Student: The site has a tryptophan on one strand, with a phenylalanine and prolines in the surrounding loops and several acidic residues. The protein is a Uma2 family endonuclease from Streptomycetaceae, possibly just one domain, and the binder is a nanobody.

Target: MSLAQVEVPQRTGISQPWTVEQVLRMPDDAEQRTELVGGSLLMSPSPGLPHQMASRRLANRLESAAAAAGFPIVVYEAVNVVFADSLLIPDIVLVDDLAASDEDGRAVPAEAVLLAVEIASPSNRANDVTVKPAIYAAAGIPWYWRLDMRPAPKLVISELEAGRYVERSVAPAGKDTSWEEPFPMTLNPLELLRLR

Starting nanobody: QVQLQESGGGLVQAGGSLRLSCAASGSTIRYYNMGWYRQAPGKEREQVAGIFRDGSTTYADSVKGRFTISRDNDTVYLQMNSLKPEDTAVYYCAAWRPGLRMTEENIAYWGQGTQVTVSS

Structure prediction before any mutation:
């Protein structure tokens, strides 16, 4: 099997499905993220300062907890994840460390993802709560977390069950909440946004 | 520590059926892909069937249409119908990490094996 070179569809006036390969070849844009949902491009702005701080801190906590449990994963922020007909950029993913090592260096395969995390923003909430989780579930990703930022940070922990995500835990702001799966962890989500 | 324990092997007449079970224990095993290999006397161990995390399956050509793999959480099953004498082998439960293909090099855990004997 070989991947033939595919010409990039014309952007003006022509409604053609985009392919994953075409999106991966697009130039990087520091001010926008480009995702592919079933052949259609989805453009979103780069995240703001509170989002970036929460992402970094949550990714650090996930990496530390996984290491303490001997869980063999790599934590990525904002990496391309390849699905059958989609290319998404979850805010954080945990990827099996063997499967992450040798691809083209620009994307990870969805089948190696163990956890996808979305940090909800007002401008992208519908995609974060509806479209992306449906794609993650169809790909069999075992865990889906959503960090809601407003009015205060709240983490919703969901596990894939029979093709749908079922909420298992909620970590509200201002309280240490503990859970055991995918590995033991304790979090007070206020810590993700604390400036001092 | 991960352990895989097969059960359900035995002696059966040609044309008969058996159902193999493999119970898995261990905190991380639920995230692995699982499947079955078999080894007949004097032959190399060969892939029989696999089930991936997304529910997709793979089968050796020699068993397609006769064998069905399924999984319920930590237990994987192999339903074997229309058994033939050439299906006689030790059947091994196997588990391999997500994102990897089902190849012997990628198998992280093996069961002890269960004997299936199909008499003519």
């Amino acid at each position: 099997m070989s991947l033939a070179q595919v010409e990039v569809p014309q952007r003006t006036g022509i409604s053609q499905p985009w392919t994953v390969e075409q999106v991966l070849r697009m130039p990087d844009d520091a001010e926008q993220r480009t995702e592919l949902v079933g052949g259609s491009l989805l453009m979103s702005p780069s995240p703001g300062l509170p989002h970036q701080m929460a992402s970094r801190r949550l990714a650090n906590r996930l990496e530390s907890a996984a290491a303490a449990a001997g869980f063999p994963i790599v934590v990525y922020e904002a990496v391309n994840v390849v699905f059958a007909d989609s290319l998404l950029i979850p805010d954080i993913v945990l990827v099996d460390d063997l499967a992450a090592s040798d691809e083209d260096g620009r994307a990870v395969p969805a089948e190696a993802v163990l956890l996808a995390v979305e940090i909800a923003s007002p401008s992208n909430r519908a995609n974060d709560v509806t479209v992306k989780p449906a794609i993650y579930a169809a790909a069999g990703i075992p865990w889906y977390w959503r960090l809601d930022m407003r009015p205060a940070p709240k983490l919703v922990i969901s596990e894939l069950e029979a093709g749908r995500y079922v909420e298992r835990s909620v970590a509200p702001a201002g309280k240490d909440t503990s859970w055991e799966e995918p590995f033991p962890m304790t979090l007070n989500p206020l810590e993700l946004l604390r400036l001092r | 520590q991960v352990q895989l324990q097969e059960s359900g092997g035995g002696l059966v007449q040609a044309g008969g059926s058996l159902r193999l079970s493999c119970a898995a224990s261990g905190s991380t095993i639920r995230y692995y892909n699982m499947g079955w290999y078999r080894q007949a006397p004097g032959k190399e161990r060969e892939q029989v069937a696999g089930i991936f995390r997304d529910g997709s399956t793979t089968y050796a050509d020699s068993v397609k249409g006769r064998f069905t793999i399924s999984r319920d959480n930590d237990t994987v099953y192999l339903q074997m119908n229309s058994l033939k004498p050439e299906d006689t082998a030790v059947y091994y439960c196997a588990a391999w990490r997500p994102g990897l293909r089902m190849t012997e090099e990628n198998i992280a855990y093996w069961g002890q094996g269960t004997q299936v004997t199909v008499s003519s």

Tutor: That tryptophan is Trp143, numbering each chain sequentially rather than by an antibody scheme. All the structures and binding outcomes here are computational estimates, and none has been measured. Each mutant is made from the working design, the best so far, and compared with it.

Student: Would the nanobody bind better or worse after changing arginine 53 to methionine?

Tutor: Much worse, by prediction. In CDR2, Arg53 hydrogen-bonds to the target backbone at Ala110, Glu111, Val113 and Gly140, and rests against Pro142. Methionine has a long reach but no side-chain hydrogen-bond donors, which may be why the mutant cannot be placed reliably.

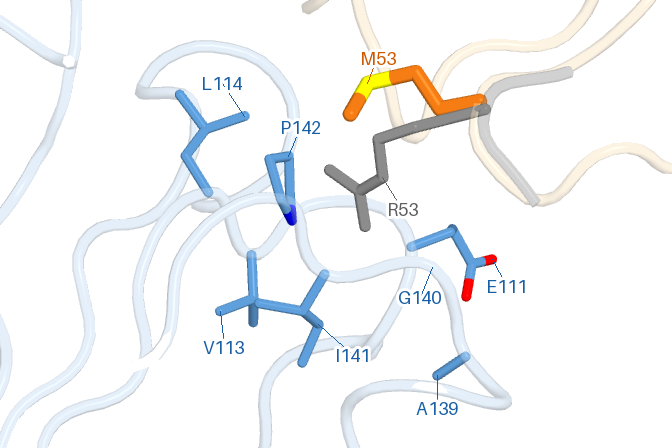
Arginine 53 to methionine near target Glu111, Gly140 and Pro142, overlaid on the earlier pose, with the old side chain gray, the new one orange and target residues blue. Each close-up shows one of several predicted models, with close polar atoms joined by dashes; the description keeps to bonds found in a majority of the models.

Student: How does changing aspartate 54 to phenylalanine alter recognition?

Tutor: Predicted recognition worsens sharply. Asp54, also in CDR2, only grazes the target's Ala139 and Gly140, yet the mutant has no dependable pose. A large ring may crowd that edge, though such slight contacts explain little.

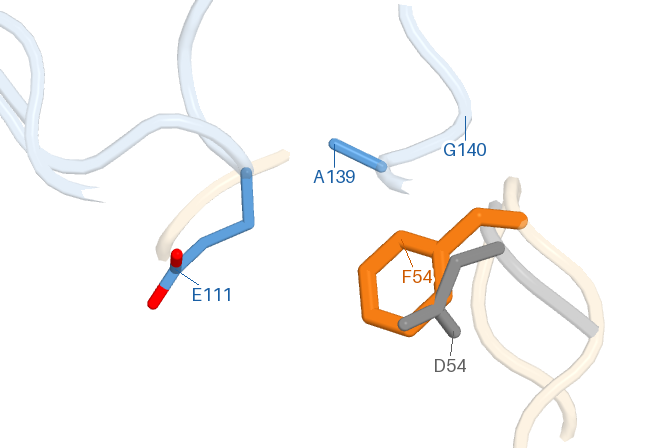
Aspartate 54 to phenylalanine near target Ala139 and Gly140, overlaid on the earlier pose.

Student: What's the outcome of tyrosine 31 to serine, arginine 53 to proline and glycine 99 to leucine together?

Tutor: A large predicted reduction, with no convincing complex. Tyr31 in CDR1 lies against the target's Phe71, Leu114, Pro142 and Trp143, hydrogen-bonding to the last, and serine cannot fill that space. Proline lacks arginine's donors. Gly99 in CDR3 makes a backbone hydrogen bond with target Glu111, which a side chain might disturb. Any of these could be responsible.

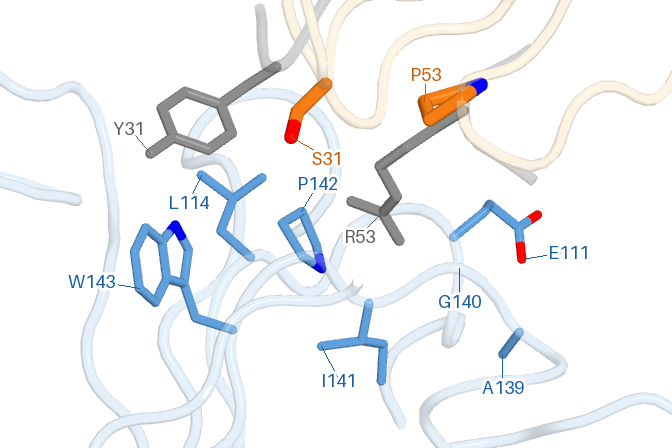
Arginine 53 to proline and tyrosine 31 to serine near target Glu111, Pro142 and Trp143, overlaid on the earlier pose.

Student: How would binding shift with arginine 53 to leucine and leucine 100 to isoleucine?

Tutor: It would likely weaken greatly, and the pose is uncertain. The nanobody's Leu100, in CDR3, merely brushes the target's Leu98. Losing Arg53's hydrogen bonds seems the likelier cause, given the methionine mutant.

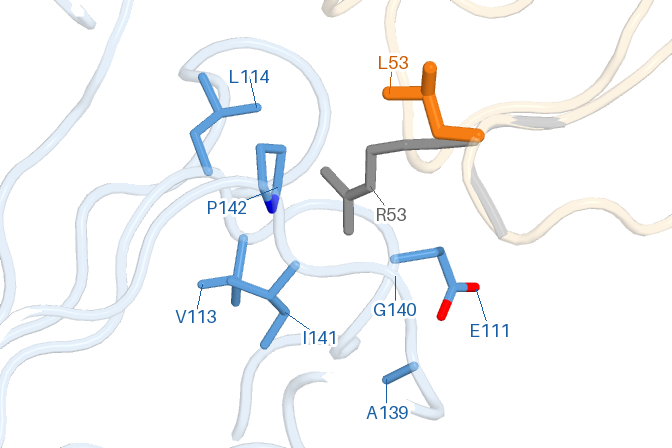
Arginine 53 to leucine near target Glu111, Val113 and Gly140, overlaid on the earlier pose.

Student: Is binding better or worse after arginine 30 to lysine, arginine 53 to tyrosine and proline 98 to asparagine?

Tutor: Far worse in the model, and the nanobody shifts. Arg30 in CDR1 forms salt bridges with the target's Glu159 and Glu181, whereas lysine, despite its charge, just skims target Leu98. Tyr53 finds no lasting contact. In CDR3, Pro98 sits against target Asp96, while asparagine only grazes that residue and Pro142. The nanobody's Arg97 also loses the target's Pro72, Asp97 and Leu98. No one change can be singled out.

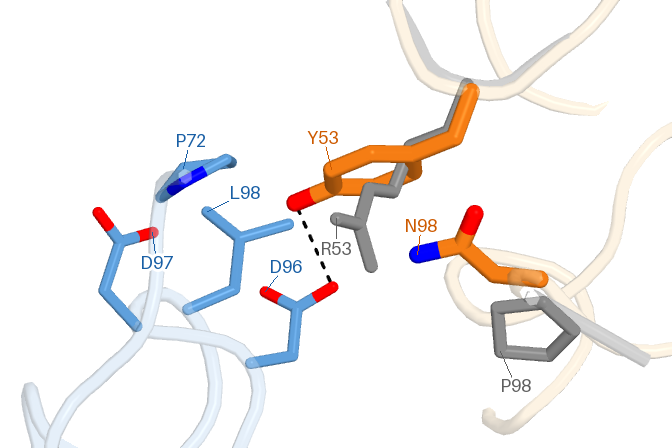
Arginine 53 to tyrosine and proline 98 to asparagine, with target Pro72, Asp96, Asp97 and Leu98, and the old binder overlaid on the new pose.

Student: How do arginine 30 to asparagine and arginine 97 to leucine affect recognition?

Tutor: It is predicted to worsen severely. Arg97 in CDR3 pairs with the target's Asp96 and Asp97, hydrogen-bonds to its Pro72 backbone and leans on its Leu98. The mutant binds in a different modelled pose, with Leu97 against target Phe71 and Asn30 lacking a regular partner. Removing both positive charges plausibly leaves the acidic patches unmatched.

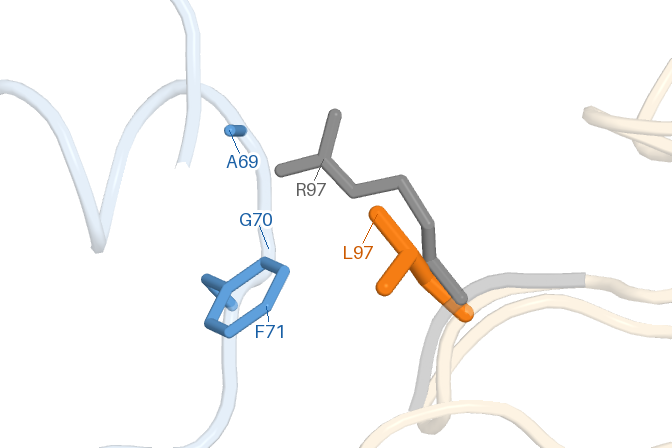
Arginine 97 to leucine near target Ala69, Gly70 and Phe71, with the old binder overlaid on the new pose.

Student: What comes of threonine 28 to tyrosine, arginine 30 to leucine and proline 98 to histidine?

Tutor: A steep reduction in predicted binding, without a trustworthy pose. Thr28 in CDR1 touches the target's Phe71. The new rings at 28 and 98 might fit poorly, and leucine cannot replace Arg30's salt bridges, but these effects are inseparable here.

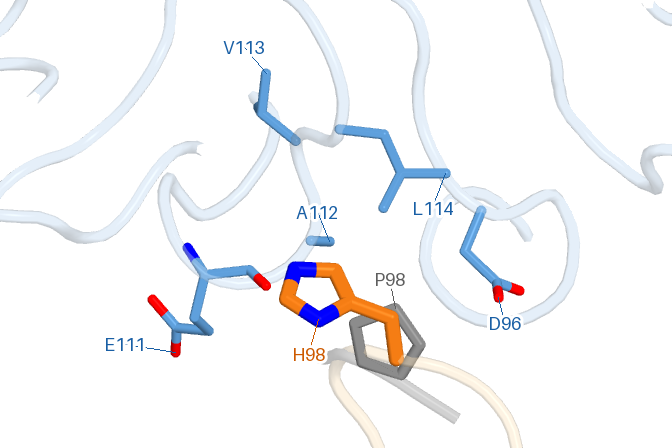
Proline 98 to histidine near target Asp96, Ala112 and Leu114.

Student: How would binding shift with proline 98 to leucine and isoleucine 107 to alanine?

Tutor: It would probably strengthen, so this becomes the working design. The nanobody's Leu98 keeps proline's contact with target Asp96 and also reaches Ala112 and Leu114, suitably nonpolar partners. That may drive the gain, although position 107, in CDR3 and without steady target contact either way, could contribute indirectly. Meanwhile, Arg53 gives up its hold on target Ala110 and Glu111.

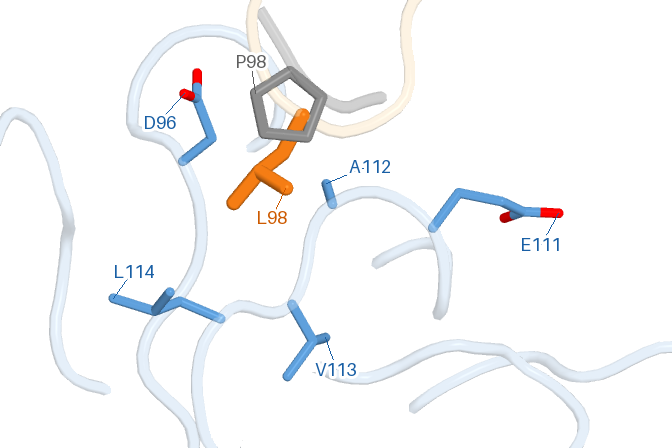
Proline 98 to leucine near target Asp96, Ala112 and Leu114.

Student: Would it bind better or worse after serine 27 to leucine and arginine 53 to tryptophan?

Tutor: Much worse, the prediction says, with no settled placement. Ser27 in CDR1 lightly touches the target's Ala69 and Phe71, and Arg53 now simply rests against Pro142. Those modest contacts don't explain so large a loss, though either bulkier replacement might be hard to accommodate.

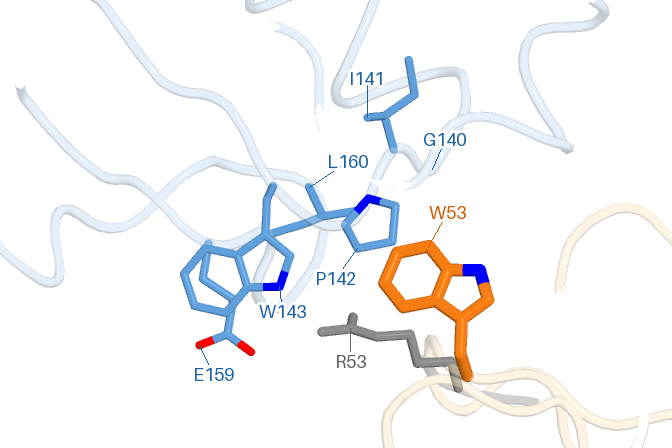
Arginine 53 to tryptophan near target Gly140, Pro142 and Trp143.

Student: How is recognition altered by tyrosine 31 to glutamine and leucine 98 to isoleucine?

Tutor: Modelled recognition worsens greatly, and no reliable pose emerges. In the working design, Tyr31 additionally contacts the target's Pro182 and hydrogen-bonds to Glu181. Glutamine can hydrogen-bond but offers that largely nonpolar pocket no ring. Isoleucine branches closer to the backbone than leucine and might fit differently against target Ala112 and Leu114. Either could matter.

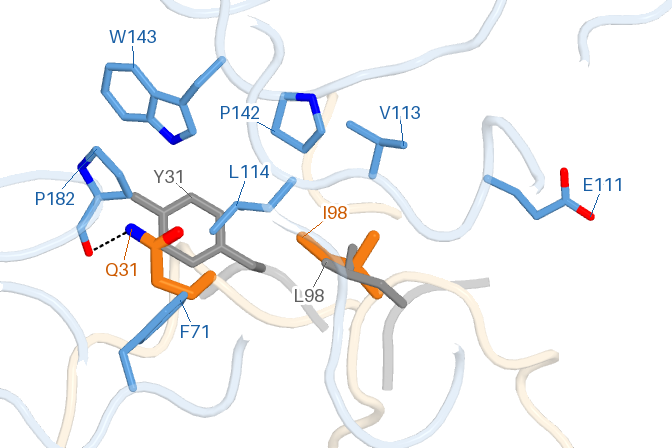
Tyrosine 31 to glutamine and leucine 98 to isoleucine near target Phe71, Leu114 and Trp143.

Student: What's the outcome of tyrosine 32 to phenylalanine, leucine 98 to isoleucine and glycine 99 to leucine?

Tutor: A large reduction is expected, and the complex is poorly defined. Tyr32 in CDR1 has only glancing contact with the target's Pro72 and Asp96, and loses just a hydroxyl. I suspect the neighbouring CDR3 changes, which could distort the backbone that bonds to target Glu111, but neither is tested alone.

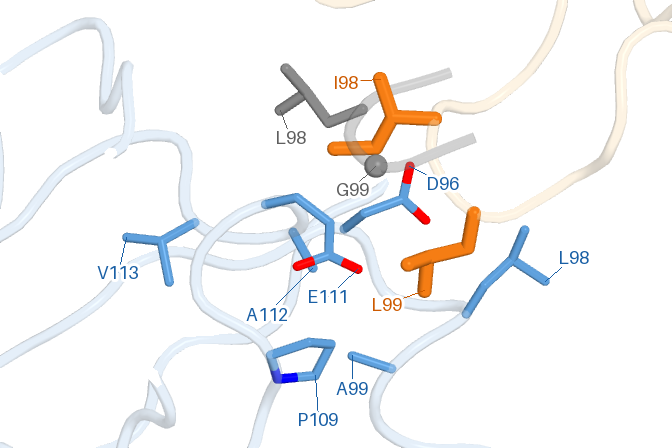
Leucine 98 to isoleucine and glycine 99 to leucine near target Asp96, Glu111 and Ala112.

Student: How would binding respond to threonine 28 to serine, phenylalanine 52 to alanine and threonine 58 to aspartate?

Tutor: It would probably strengthen, and all three carry forward into the working design. Serine touches the target's Phe71 as threonine does. Positions 52 and 58, in CDR2, have no consistent target contact before or after, so the contacts leave this gain unexplained.

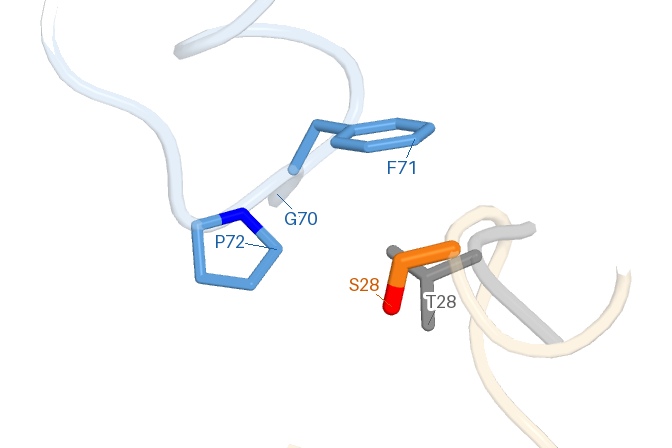
Threonine 28 to serine near target Gly70, Phe71 and Pro72.

Student: Is binding better or worse after arginine 30 to serine alone?

Tutor: Far worse, as computed, with no credible pose. Arg30 lies along the target's Glu181 and pairs with both it and Glu159. Serine is short and neutral, so this isolated change suggests those salt bridges help anchor the nanobody.

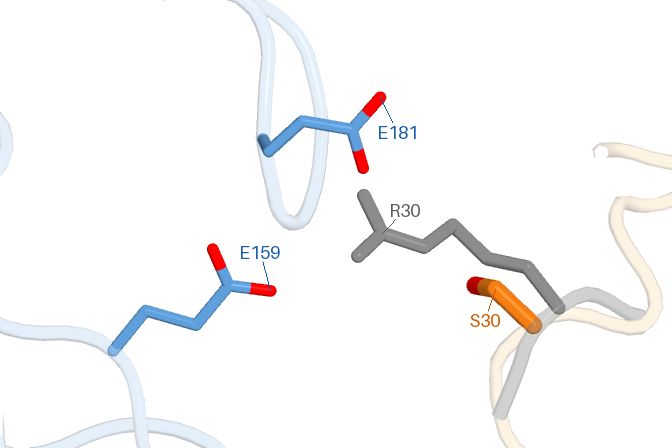
Arginine 30 to serine near target Glu159 and Glu181, overlaid on the earlier pose.

Student: How does serine 28 to isoleucine alter recognition?

Tutor: Predicted recognition improves, making this the working design. Isoleucine keeps the contact with target Phe71 and extends to Pro72, probably covering those nonpolar rings better than a small polar side chain can. The gain comes despite Arg30 losing its close packing with target Glu181, and Tyr31 its hydrogen bond there.

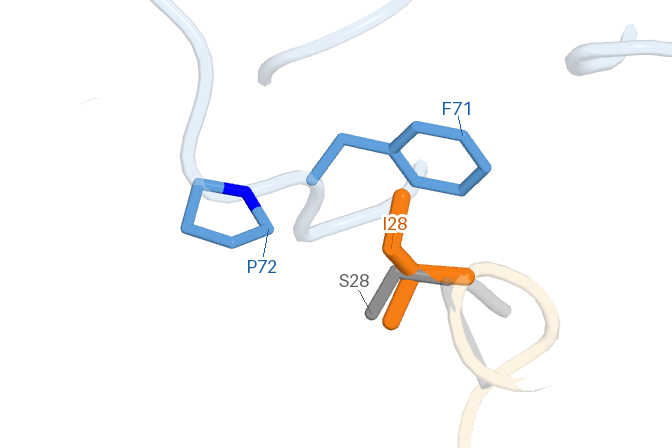
Serine 28 to isoleucine beside target Phe71 and Pro72.

Student: What's the outcome of tyrosine 32 to tryptophan and arginine 97 to isoleucine?

Tutor: A heavy predicted reduction, with the pose in doubt. Isoleucine cannot make Arg97's salt bridges to the target's Asp96 and Asp97. Tryptophan also adds bulk where Tyr32 skims target Pro72 and Asp96, so the lost charge may be only part of it.

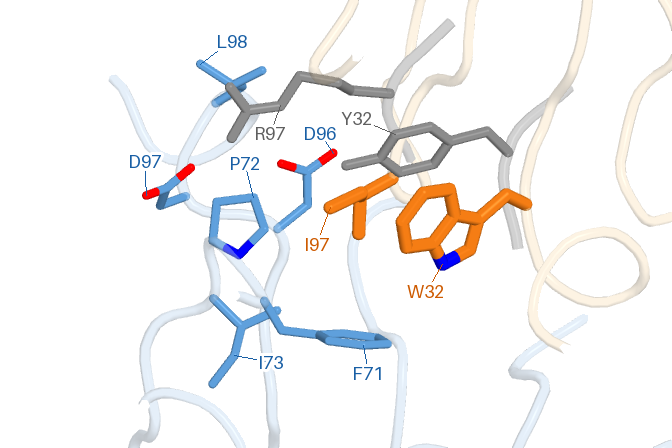
Arginine 97 to isoleucine and tyrosine 32 to tryptophan near target Pro72, Asp96 and Asp97.

Student: How would binding shift with isoleucine 28 to lysine and tyrosine 31 to histidine?

Tutor: It would likely weaken a great deal, and the mutant has no reliable placement. Lysine brings charge to the spot beside the target's Phe71 and Pro72. Histidine is smaller and more polar than tyrosine, and may fill the Trp143 pocket poorly. Their shares of the loss are unknown.

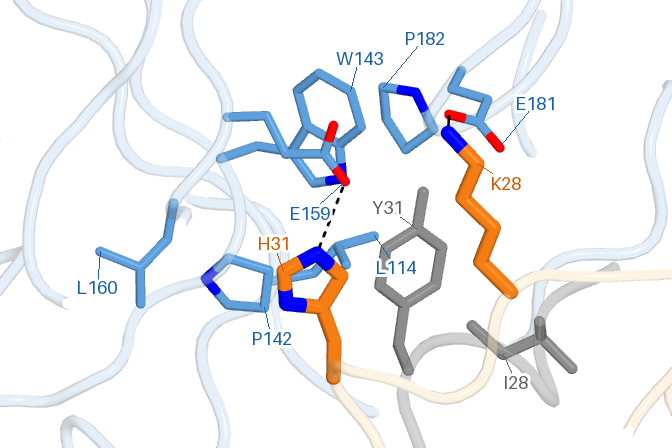
Tyrosine 31 to histidine and isoleucine 28 to lysine, with target Leu114, Pro142, Trp143 and Pro182.

Student: Which design comes out best overall?

Tutor: The one carrying Ile28, Ala52, Asp58, Leu98 and Ala107. Its modelled interface is confident, and it is predicted to bind far better than the starting nanobody.

Final nanobody: QVQLQESGGGLVQAGGSLRLSCAASGSIIRYYNMGWYRQAPGKEREQVAGIARDGSTDYADSVKGRFTISRDNDTVYLQMNSLKPEDTAVYYCAAWRLGLRMTEENAAYWGQGTQVTVSS

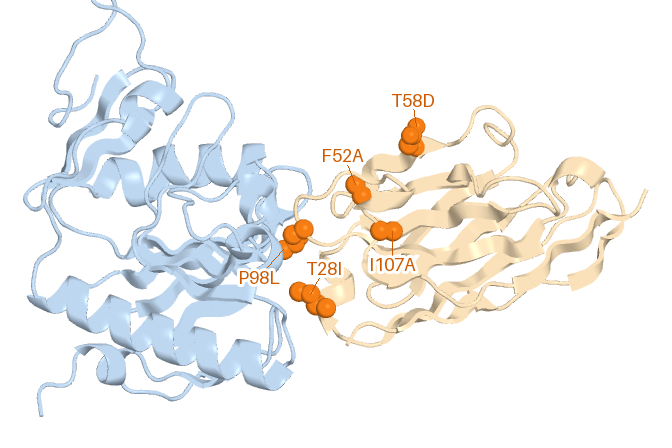
The final complex, with the target pale blue, the nanobody pale orange and side chains that differ from the start as orange spheres.

Student: So what does this target want from a binder?

Tutor: The predictions favor nonpolar contacts flanked by positive charges. The nanobody's Tyr31 fills the pocket of target Phe71, Leu114, Pro142, Trp143 and Pro182, and hydrogen-bonds to Trp143. Its Ile28 covers target Phe71 and Pro72, and its Leu98 reaches target Asp96, Ala112 and Leu114. Arg30 pairs with the target's Glu159 and Glu181, Arg97 with its Asp96 and Asp97, and Gly99 bonds backbone to backbone with its Glu111.

The predictions also favor keeping Arg53, since every mutant replacing it fares badly, even though it is not among the final design's main contacts. They argue against neutralizing positions 30 or 97, shrinking Tyr31, or putting bulk at 54 or 99. The warnings for 31, 97 and 99 are less certain, because those positions only ever change alongside others.